# Substitutions in a nanobody against a Rhodobacterales DUF1428 protein

The target is a DUF1428 domain-containing protein from Rhodobacterales: MSYFQIAIIPVPTAQKEAYLRVSTGMAPFFKEFGALQVFEGWGAFVPPGEVTSLPMAVQLGPDETVVTSFIEWPDMASAEACMTAMETDERIAALGDMPFDGKRMIFGTFETLLKA

The starting nanobody, numbered sequentially along its chain: EVQLVESGGGVVQPGRSLRLSCAASGFKINLHIMHWVRQAPGKGLEWIGNIYNKENIEYNPSLKSLVTISRDDSTNTLYLQMNSLRAEDTAIYYCARGPFVLFGGYYDDDEIESWGKGTLVTVSS

A model of the two together, with the target as the first chain:
């Protein structure tokens, strides 16, 4: 049984290349801690919604794009160890500032019910 | 061991400017929300501002025109620039470490994990 983490992130549209650079640098770190899959997605079709939506959930601004980050883990312990290690890791610090407002980032971890 | 060491305090005349420094060790300063807080003699703590990253800096609205927070990641140092100092700015100034900057909804941004020892600024003619 695996788990996966999803983040939804409002990223300035002009910062797409900076986001890719940072996420490219972070991916080996996740793999070192046992991540099974790492996906980064740049919003292609993200409906604005009427009652709720991904843009509403992250208070998306006019010059921002919704981004998703998906990380699959073999167990919760691996994910937790990675998060803890990241807080003090010099390789992560060397990537510099995240090119987005982390306060509006939303995040959750899910037990895998189906993988096809 | 996490340590925060403030410096740059002292006696300064009204109307002058002063720059405070906070040297951090045991962690990388760009990985945590960092705060400046002050305590005037006989008063409670007054939040000055924080830095989440170079694009996200927040200030106490009553102090916003007088202060600038900055960070030098290469020296692992936080700065507070204060201008047009007044007698009421006399206080002990503290640097404080907040939580990790990523996965925002997981952490309480207002939580203080570590405090410096403070540096005294006295504004006196």
């Amino acid at each position: 049984m695996s788990y996966f983490q999803i983040a939804i992130i409002p990223v300035p549209t002009a910062q797409k290349e900076a986001y890719l650079r940072v996420s490219t640098g972070m991916a080996p770190f996740f793999k070192e801690f046992g991540a099974l899959q790492v996906f980064e997605g740049w919003g292609a079709f993200v409906p604005p919604g009427e009652v709720t939506s991904l843009p509403m959930a992250v208070q998306l601004g006019p010059d921002e794009t919704v981004v998703t980050s998906f990380i699959e883990w073999p167990d919760m312990a691996s994910a937790e160890a990675c998060m803890t290690a990241m807080e003090t890791d010099e390789r992560i610090a060397a990537l510099g500032d995240m090119p987005f407002d982390g306060k509006r980032m939303i995040f959750g971890t899910f037990e895998t019910l189906l993988k096809a | 061991e996490v340590q925060l060491v403030e410096s740059g305090g002292g006696v300064v005349q009204p109307g002058r400017s002063l720059r405070l420094s906070c040297a951090a060790s045991g962690f990388k300063i760009n990985l945590h929300i960092m705060h400046w807080v002050r305590q005037a003699p006989g008063k409670g703590l007054e939040w000055i501002g924080n830095i989440y990253n170079k694009e996200n800096i927040e200030y106490n609205p009553s102090l916003k025109s007088l202060v600038t927070i900055s960070r030098d990641d290469s020296t692992n140092t936080l700065y507070l620039q204060m201008n047009s100092l007044r007698a009421e700015d006399t206080a002990i100034y503290y640097c404080a470490r907040g939580p990790f900057v990523l996965f925002g909804g997981y952490y309480d941004d207002d939580e203080i994990e570590s405090w410096g020892k403070g540096t005294l600024v006295t504004v006196s003619s």

Every structure and outcome here is computed by a structure prediction model, and none is measured.

## Step 1: tyrosine 52 to phenylalanine, aspartate 109 to proline

These substitutions, in CDR2 and CDR3, are predicted to be tolerated, with no real gain. Phe52 keeps the tyrosine's contacts with target Gly102 and Lys103 and adds Asp101, so the hydroxyl seems dispensable here. Pro109 rests on target Lys103, which the aspartate only grazes. The starting design remains the running best.

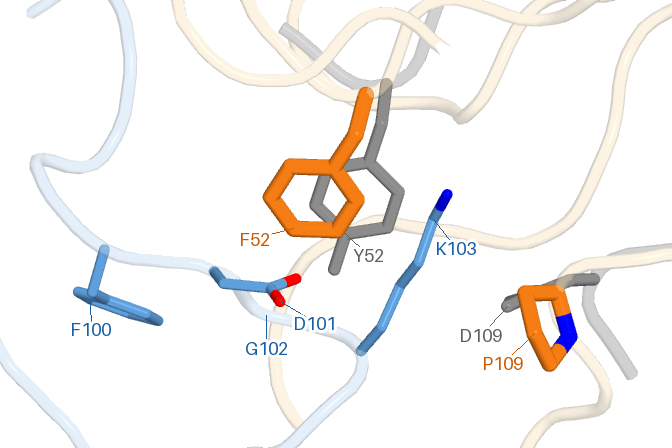
Tyrosine 52 to phenylalanine and aspartate 109 to proline near target Asp101 and Lys103, with old side chains gray, new ones orange and target residues blue. Throughout, dashed lines are the polar contacts of just the one model drawn; only those that persist from model to model count as bonds in the text.

## Step 2: tyrosine 107 to arginine, aspartate 109 to asparagine

With this CDR3 pair, the model finds binding about as likely as before. Arg107 gives up the tyrosine's faint contact with target Glu87, while Asn109 settles against target Lys103. Binder Asn50 and Asn53 gain hydrogen bonds, but binder Phe103 leaves target Met105, so gains and losses may cancel. Neither substitution is kept.

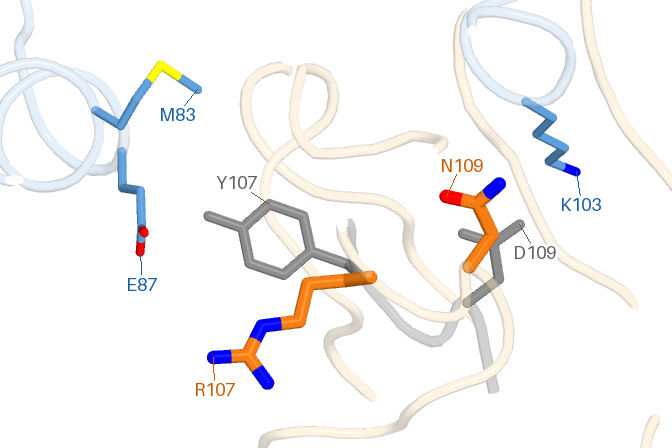
Tyrosine 107 to arginine and aspartate 109 to asparagine, with target Met83, Glu87 and Lys103.

## Step 3: asparagine 50 to leucine, asparagine 56 to tyrosine, leucine 102 to tryptophan

The three together are predicted to be neutral and are dropped. In CDR2, Leu50 loses a marginal contact with target Lys103, and Tyr56 lies against target Phe100 and Asp101, where the asparagine hardly reaches. In CDR3, Trp102 keeps the leucine's partners, target Met26 and Met98, and adds Val22, Met86 and Phe100. That hydrophobic patch appears to have room for a large ring, though the contacts do not explain why filling it brings no benefit.

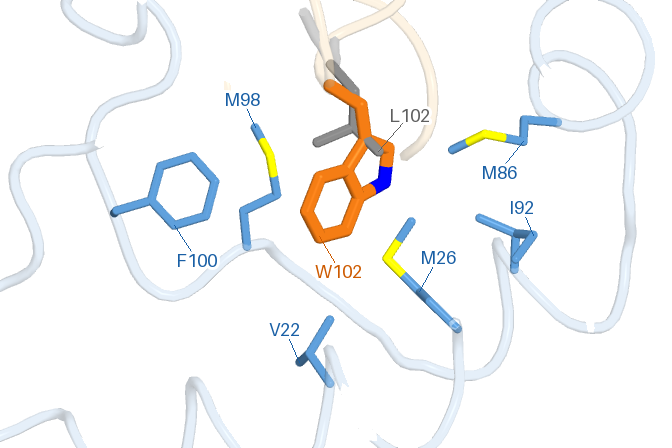
Leucine 102 to tryptophan among target Val22, Met26, Met86, Met98 and Phe100.

## Step 4: lysine 54 to histidine, glycine 104 to asparagine

This variant is neither a better nor a poorer predicted binder, and the running best stands. CDR2 residue 54 bonds to target Asp97 through its backbone, which histidine can offer just as lysine does. In CDR3, Asn104 only brushes target Gly102, much like the glycine.

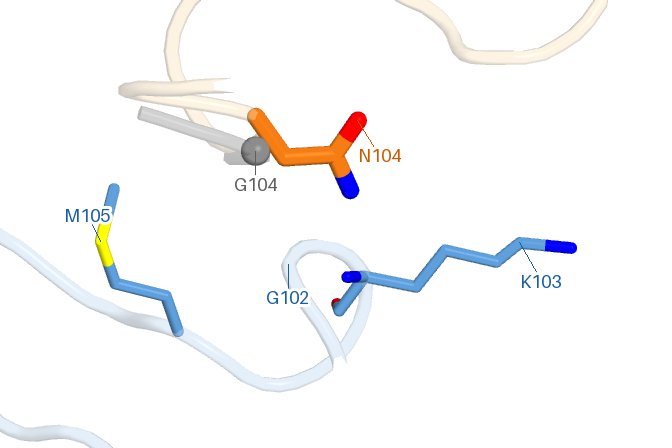
Glycine 104 to asparagine beside target Gly102, Lys103 and Met105.

## Step 5: phenylalanine 100 to serine, tyrosine 107 to glutamate

Changing these two CDR3 residues gives a poorer predicted binder, which is discarded. Binder Phe100 covers Met86 and Glu87 on a target helix, whereas serine reaches only Glu87. Binder His32 also loses its hydrogen bond to that residue's backbone, and Glu107 finds no lasting partner. Removing a ring from a methionine is a plausible cause, but the glutamate could contribute.

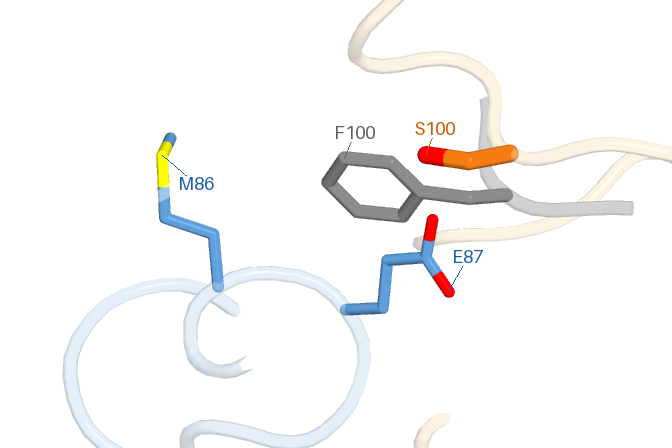
Phenylalanine 100 to serine facing target Met86 and Glu87.

## Step 6: asparagine 50 to serine, leucine 102 to serine, tyrosine 107 to aspartate

By the model, this nanobody is far less likely to bind, so nothing is kept. It cannot be placed on the target with confidence, leaving only the old contacts to reason from. Binder Asn50 and Tyr107 are peripheral, while Leu102 sits against target Met26 and Met98. A small polar serine would suit those methionines poorly, making it the main suspect.

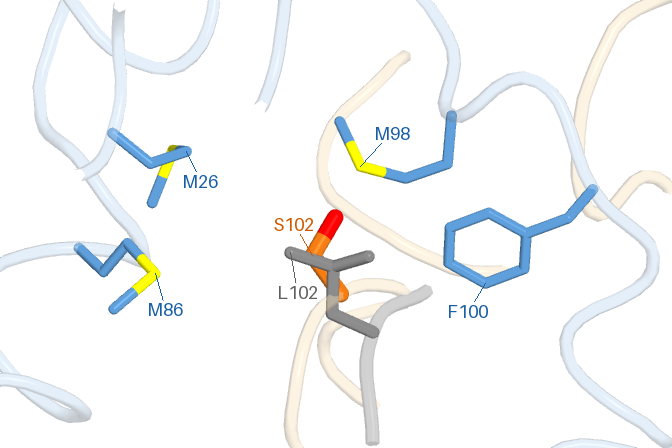
Leucine 102 to serine, with target Met26, Met86, Met98 and Phe100.

## Step 7: leucine 31 to tyrosine, tyrosine 107 to histidine

The pair is predicted to be severely damaging, and the starting design stays in place. Again, no reliable complex emerges. Leu31 in CDR1 nestles among target Thr88, Ile92 and Ala93, where tyrosine may be too bulky. Binder position 107 accepts arginine in step 2, which points toward position 31 without clearing the histidine.

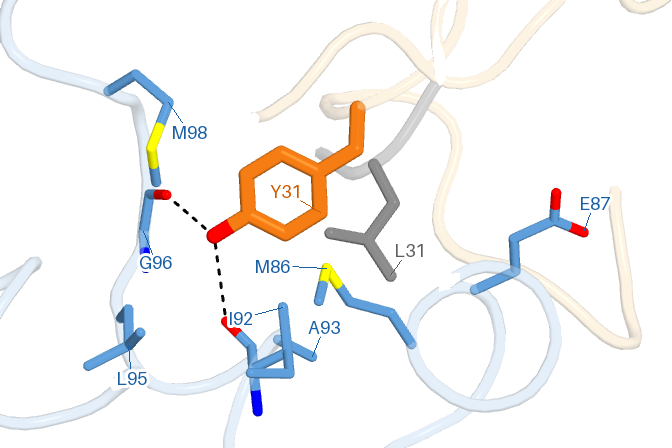
Leucine 31 to tyrosine near target Glu87, Ile92 and Ala93.

## Step 8: isoleucine 29 to valine, asparagine 56 to tyrosine, isoleucine 112 to proline

This combination makes a better predicted binder and becomes the running best. Tyr56 replaces a glancing contact with a ring laid on target Phe100 and Asp101. Binder Asn53 gains hydrogen bonds to the backbone of target Met98 and Phe100, and binder Tyr106 meets target Phe107.

Positions 29 (CDR1) and 112 (CDR3) have no persistent target contact before or after, but might influence loop shape. Tyr56 cannot take sole credit, particularly as it brings no net gain with different partners in step 3.

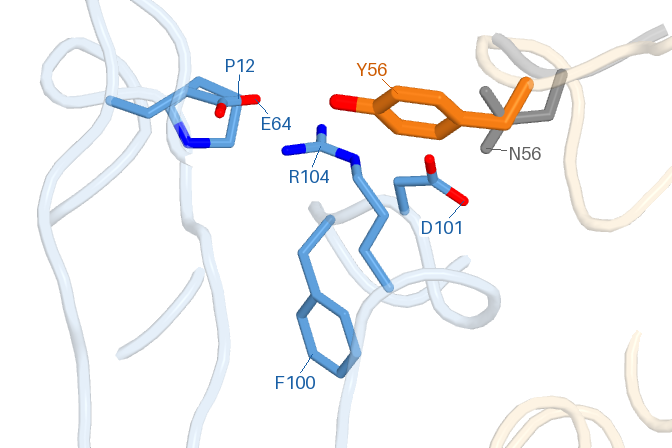
Asparagine 56 to tyrosine beside target Pro12, Phe100 and Asp101.

## Step 9: lysine 28 to tyrosine, tyrosine 52 to tryptophan

Together these are predicted to be advantageous, and both carry forward. In CDR1, Lys28 forms a salt bridge with target Glu90 and touches Ala93. Tyr28 trades the bridge for broader contact across target Thr88, Asp89, Glu90 and Ala93, although binder Leu31 slips off Thr88. Trp52 touches the same target residues as the tyrosine, Gly102 and Lys103. Extra covered surface at either position could explain the gain.

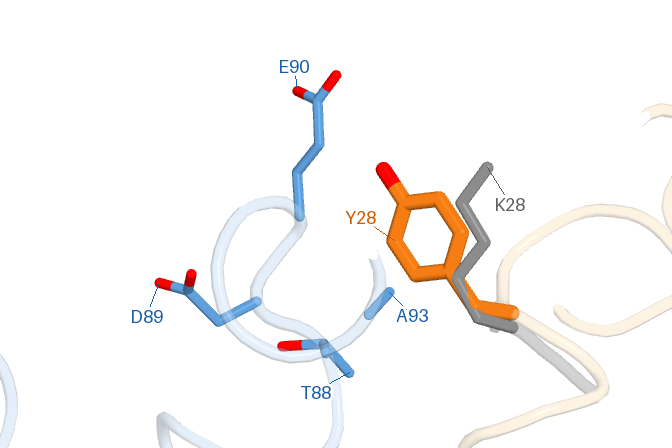
Lysine 28 to tyrosine against target Thr88, Asp89, Glu90 and Ala93.

## Step 10: tryptophan 52 to arginine, glycine 104 to serine

The model rates this design more likely to bind, making it the running best. Arg52 gives up the tryptophan's contact with target Gly102 but forms a salt bridge with target Asp101, despite lying against the like-charged Lys103. Ser104 makes slight contact where glycine has none.

CDR3 also gains two backbone-to-backbone hydrogen bonds, from binder Phe103 to target Gly102 and from binder Gly105 to target Lys103. The benefit may come from the charge pair, a better seated loop, or both.

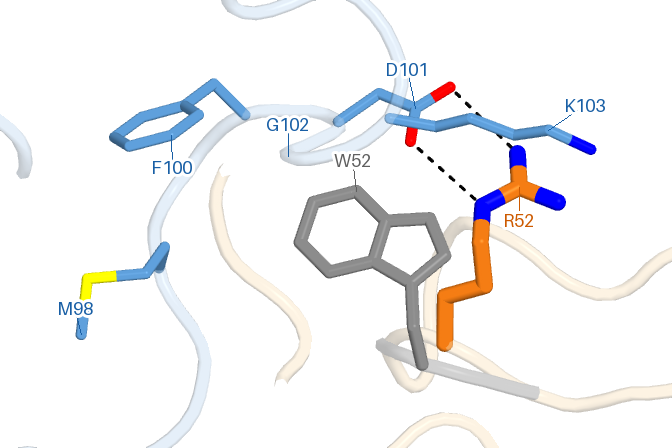
Tryptophan 52 to arginine near target Asp101, Gly102 and Lys103.

## Step 11: phenylalanine 103 to tryptophan, glycine 105 to serine

These CDR3 substitutions are predicted to be tolerated but no improvement, and are not kept. Trp103 retains target Met83 and Phe107 and adds Met86 and a hydrogen bond to Glu87, but loses Ala7, Met105, Ile106 and the backbone bond to Gly102. Ser105 exchanges the backbone bond to target Lys103 for a hydrogen bond to the Met105 backbone. It looks like an even trade.

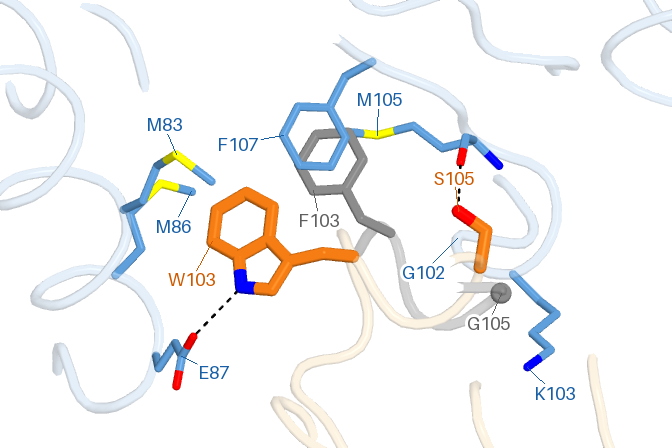
Phenylalanine 103 to tryptophan and glycine 105 to serine, with target Met83, Glu87, Met105 and Phe107.

## Step 12: arginine 52 to tyrosine, lysine 54 to asparagine

A poorer predicted binder results from this CDR2 pair, so the running best holds. Tyr52 hydrogen bonds to the backbone of target Phe100 and Gly102 but cannot replace the salt bridge to Asp101. Asn54 loses the backbone bond to target Asp97, and binder Gly105 loses its bond to target Lys103. The new hydrogen bonds apparently do not repay these losses.

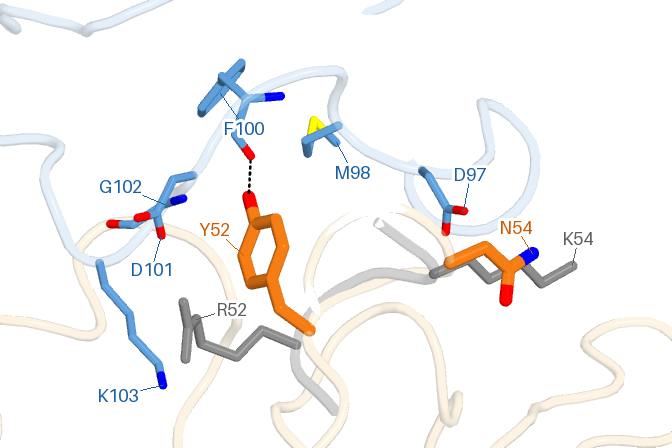
Arginine 52 to tyrosine and lysine 54 to asparagine along target Asp97, Phe100, Asp101 and Gly102.

## Step 13: tyrosine 56 to lysine, valine 101 to glycine, serine 104 to lysine

This set is predicted to be highly damaging and is discarded. Lys56 still touches target Asp101 but loses the tyrosine's contact with target Phe100. Binder Lys104 presses against target Lys103, possibly causing repulsion. Binder Val101 has little contact to lose, though glycine there might loosen CDR3.

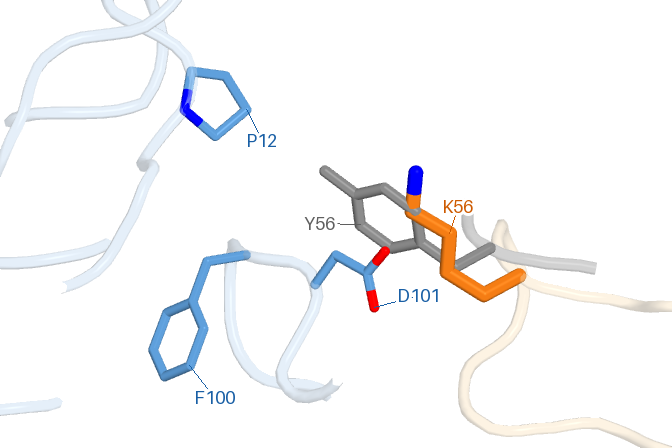
Tyrosine 56 to lysine near target Pro12, Phe100 and Asp101.

## Step 14: tyrosine 28 to lysine, arginine 52 to tyrosine, tyrosine 56 to asparagine

Restoring these three starting residues makes binding less likely, by the model, and the running best is unchanged. Lys28 no longer reaches target Thr88, Tyr52 again swaps the salt bridge for hydrogen bonds to the target backbone, and Asn56 leaves target Phe100 and Asp101. This supports the value of the replaced residues as a group, without ranking them.

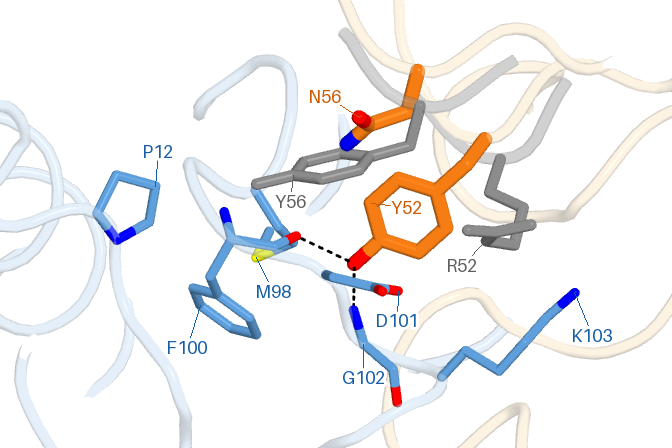
Arginine 52 to tyrosine and tyrosine 56 to asparagine around target Phe100, Asp101 and Gly102.

## Step 15: tyrosine 56 to proline, serine 104 to aspartate

The variant is a much poorer predicted binder and is dropped. Pro56 loses both of the tyrosine's contacts and may distort CDR2. Asp104 sits more firmly than serine on target Gly102 and Lys103, a seemingly good charge match. However, binder Arg52 loses its salt bridge, and binder Phe103 loses target Ala7 and the backbone bond to Gly102, suggesting that both loops are disturbed.

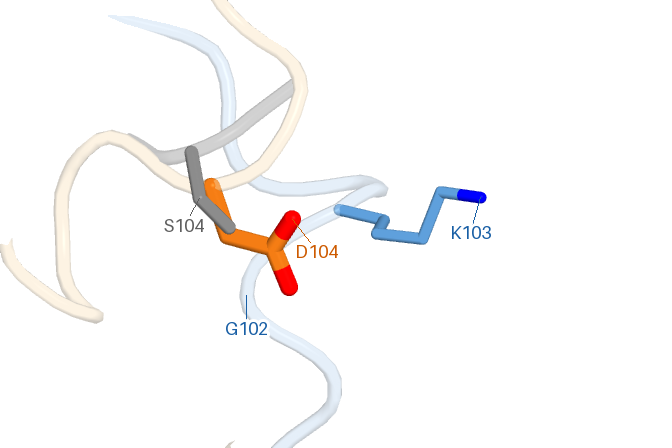
Serine 104 to aspartate beside target Gly102 and Lys103.

## The overall best design

The design from step 10 is the overall best, a far better predicted binder than the start, with a confidently modelled interface. Its new residues are Tyr28, Val29, Arg52, Tyr56, Ser104 and Pro112.

Its sequence: EVQLVESGGGVVQPGRSLRLSCAASGFYVNLHIMHWVRQAPGKGLEWIGNIRNKEYIEYNPSLKSLVTISRDDSTNTLYLQMNSLRAEDTAIYYCARGPFVLFSGYYDDDEPESWGKGTLVTVSS

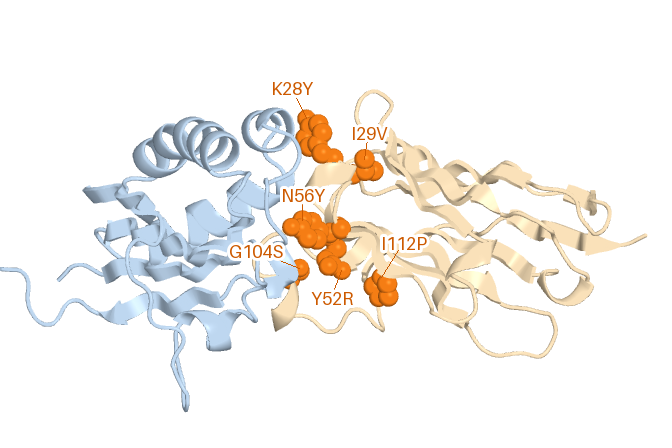
The whole final complex, with the target pale blue, the binder pale orange and side chains that differ from the start as orange spheres.

## What this target wants from a binder

Along the target's helices, the predictions favor an aromatic residue at binder position 28, leucine at 31 and phenylalanine at 100. They also favor large hydrophobic side chains at binder positions 102 and 103, facing the target's methionines and phenylalanines, although variants with tryptophan there gain nothing. Binder Tyr106 extends this contact over target Ile106 and Phe107.

From target Asp97 to Lys103, the favored pattern is more polar. Binder Arg52 pairs with target Asp101, binder Glu58 with target Lys103, and framework Arg71 with target Asp97. A tyrosine at binder position 56 covers target Phe100, while the backbones of binder residues 54, 103 and 105 supply hydrogen bonds.

The predictions disfavor variants with serine at binder position 100 or 102, tyrosine at 31, a charge at 104, or the loss of Arg52 or Tyr56. Each of these changes comes with other substitutions, so its individual role remains an inference.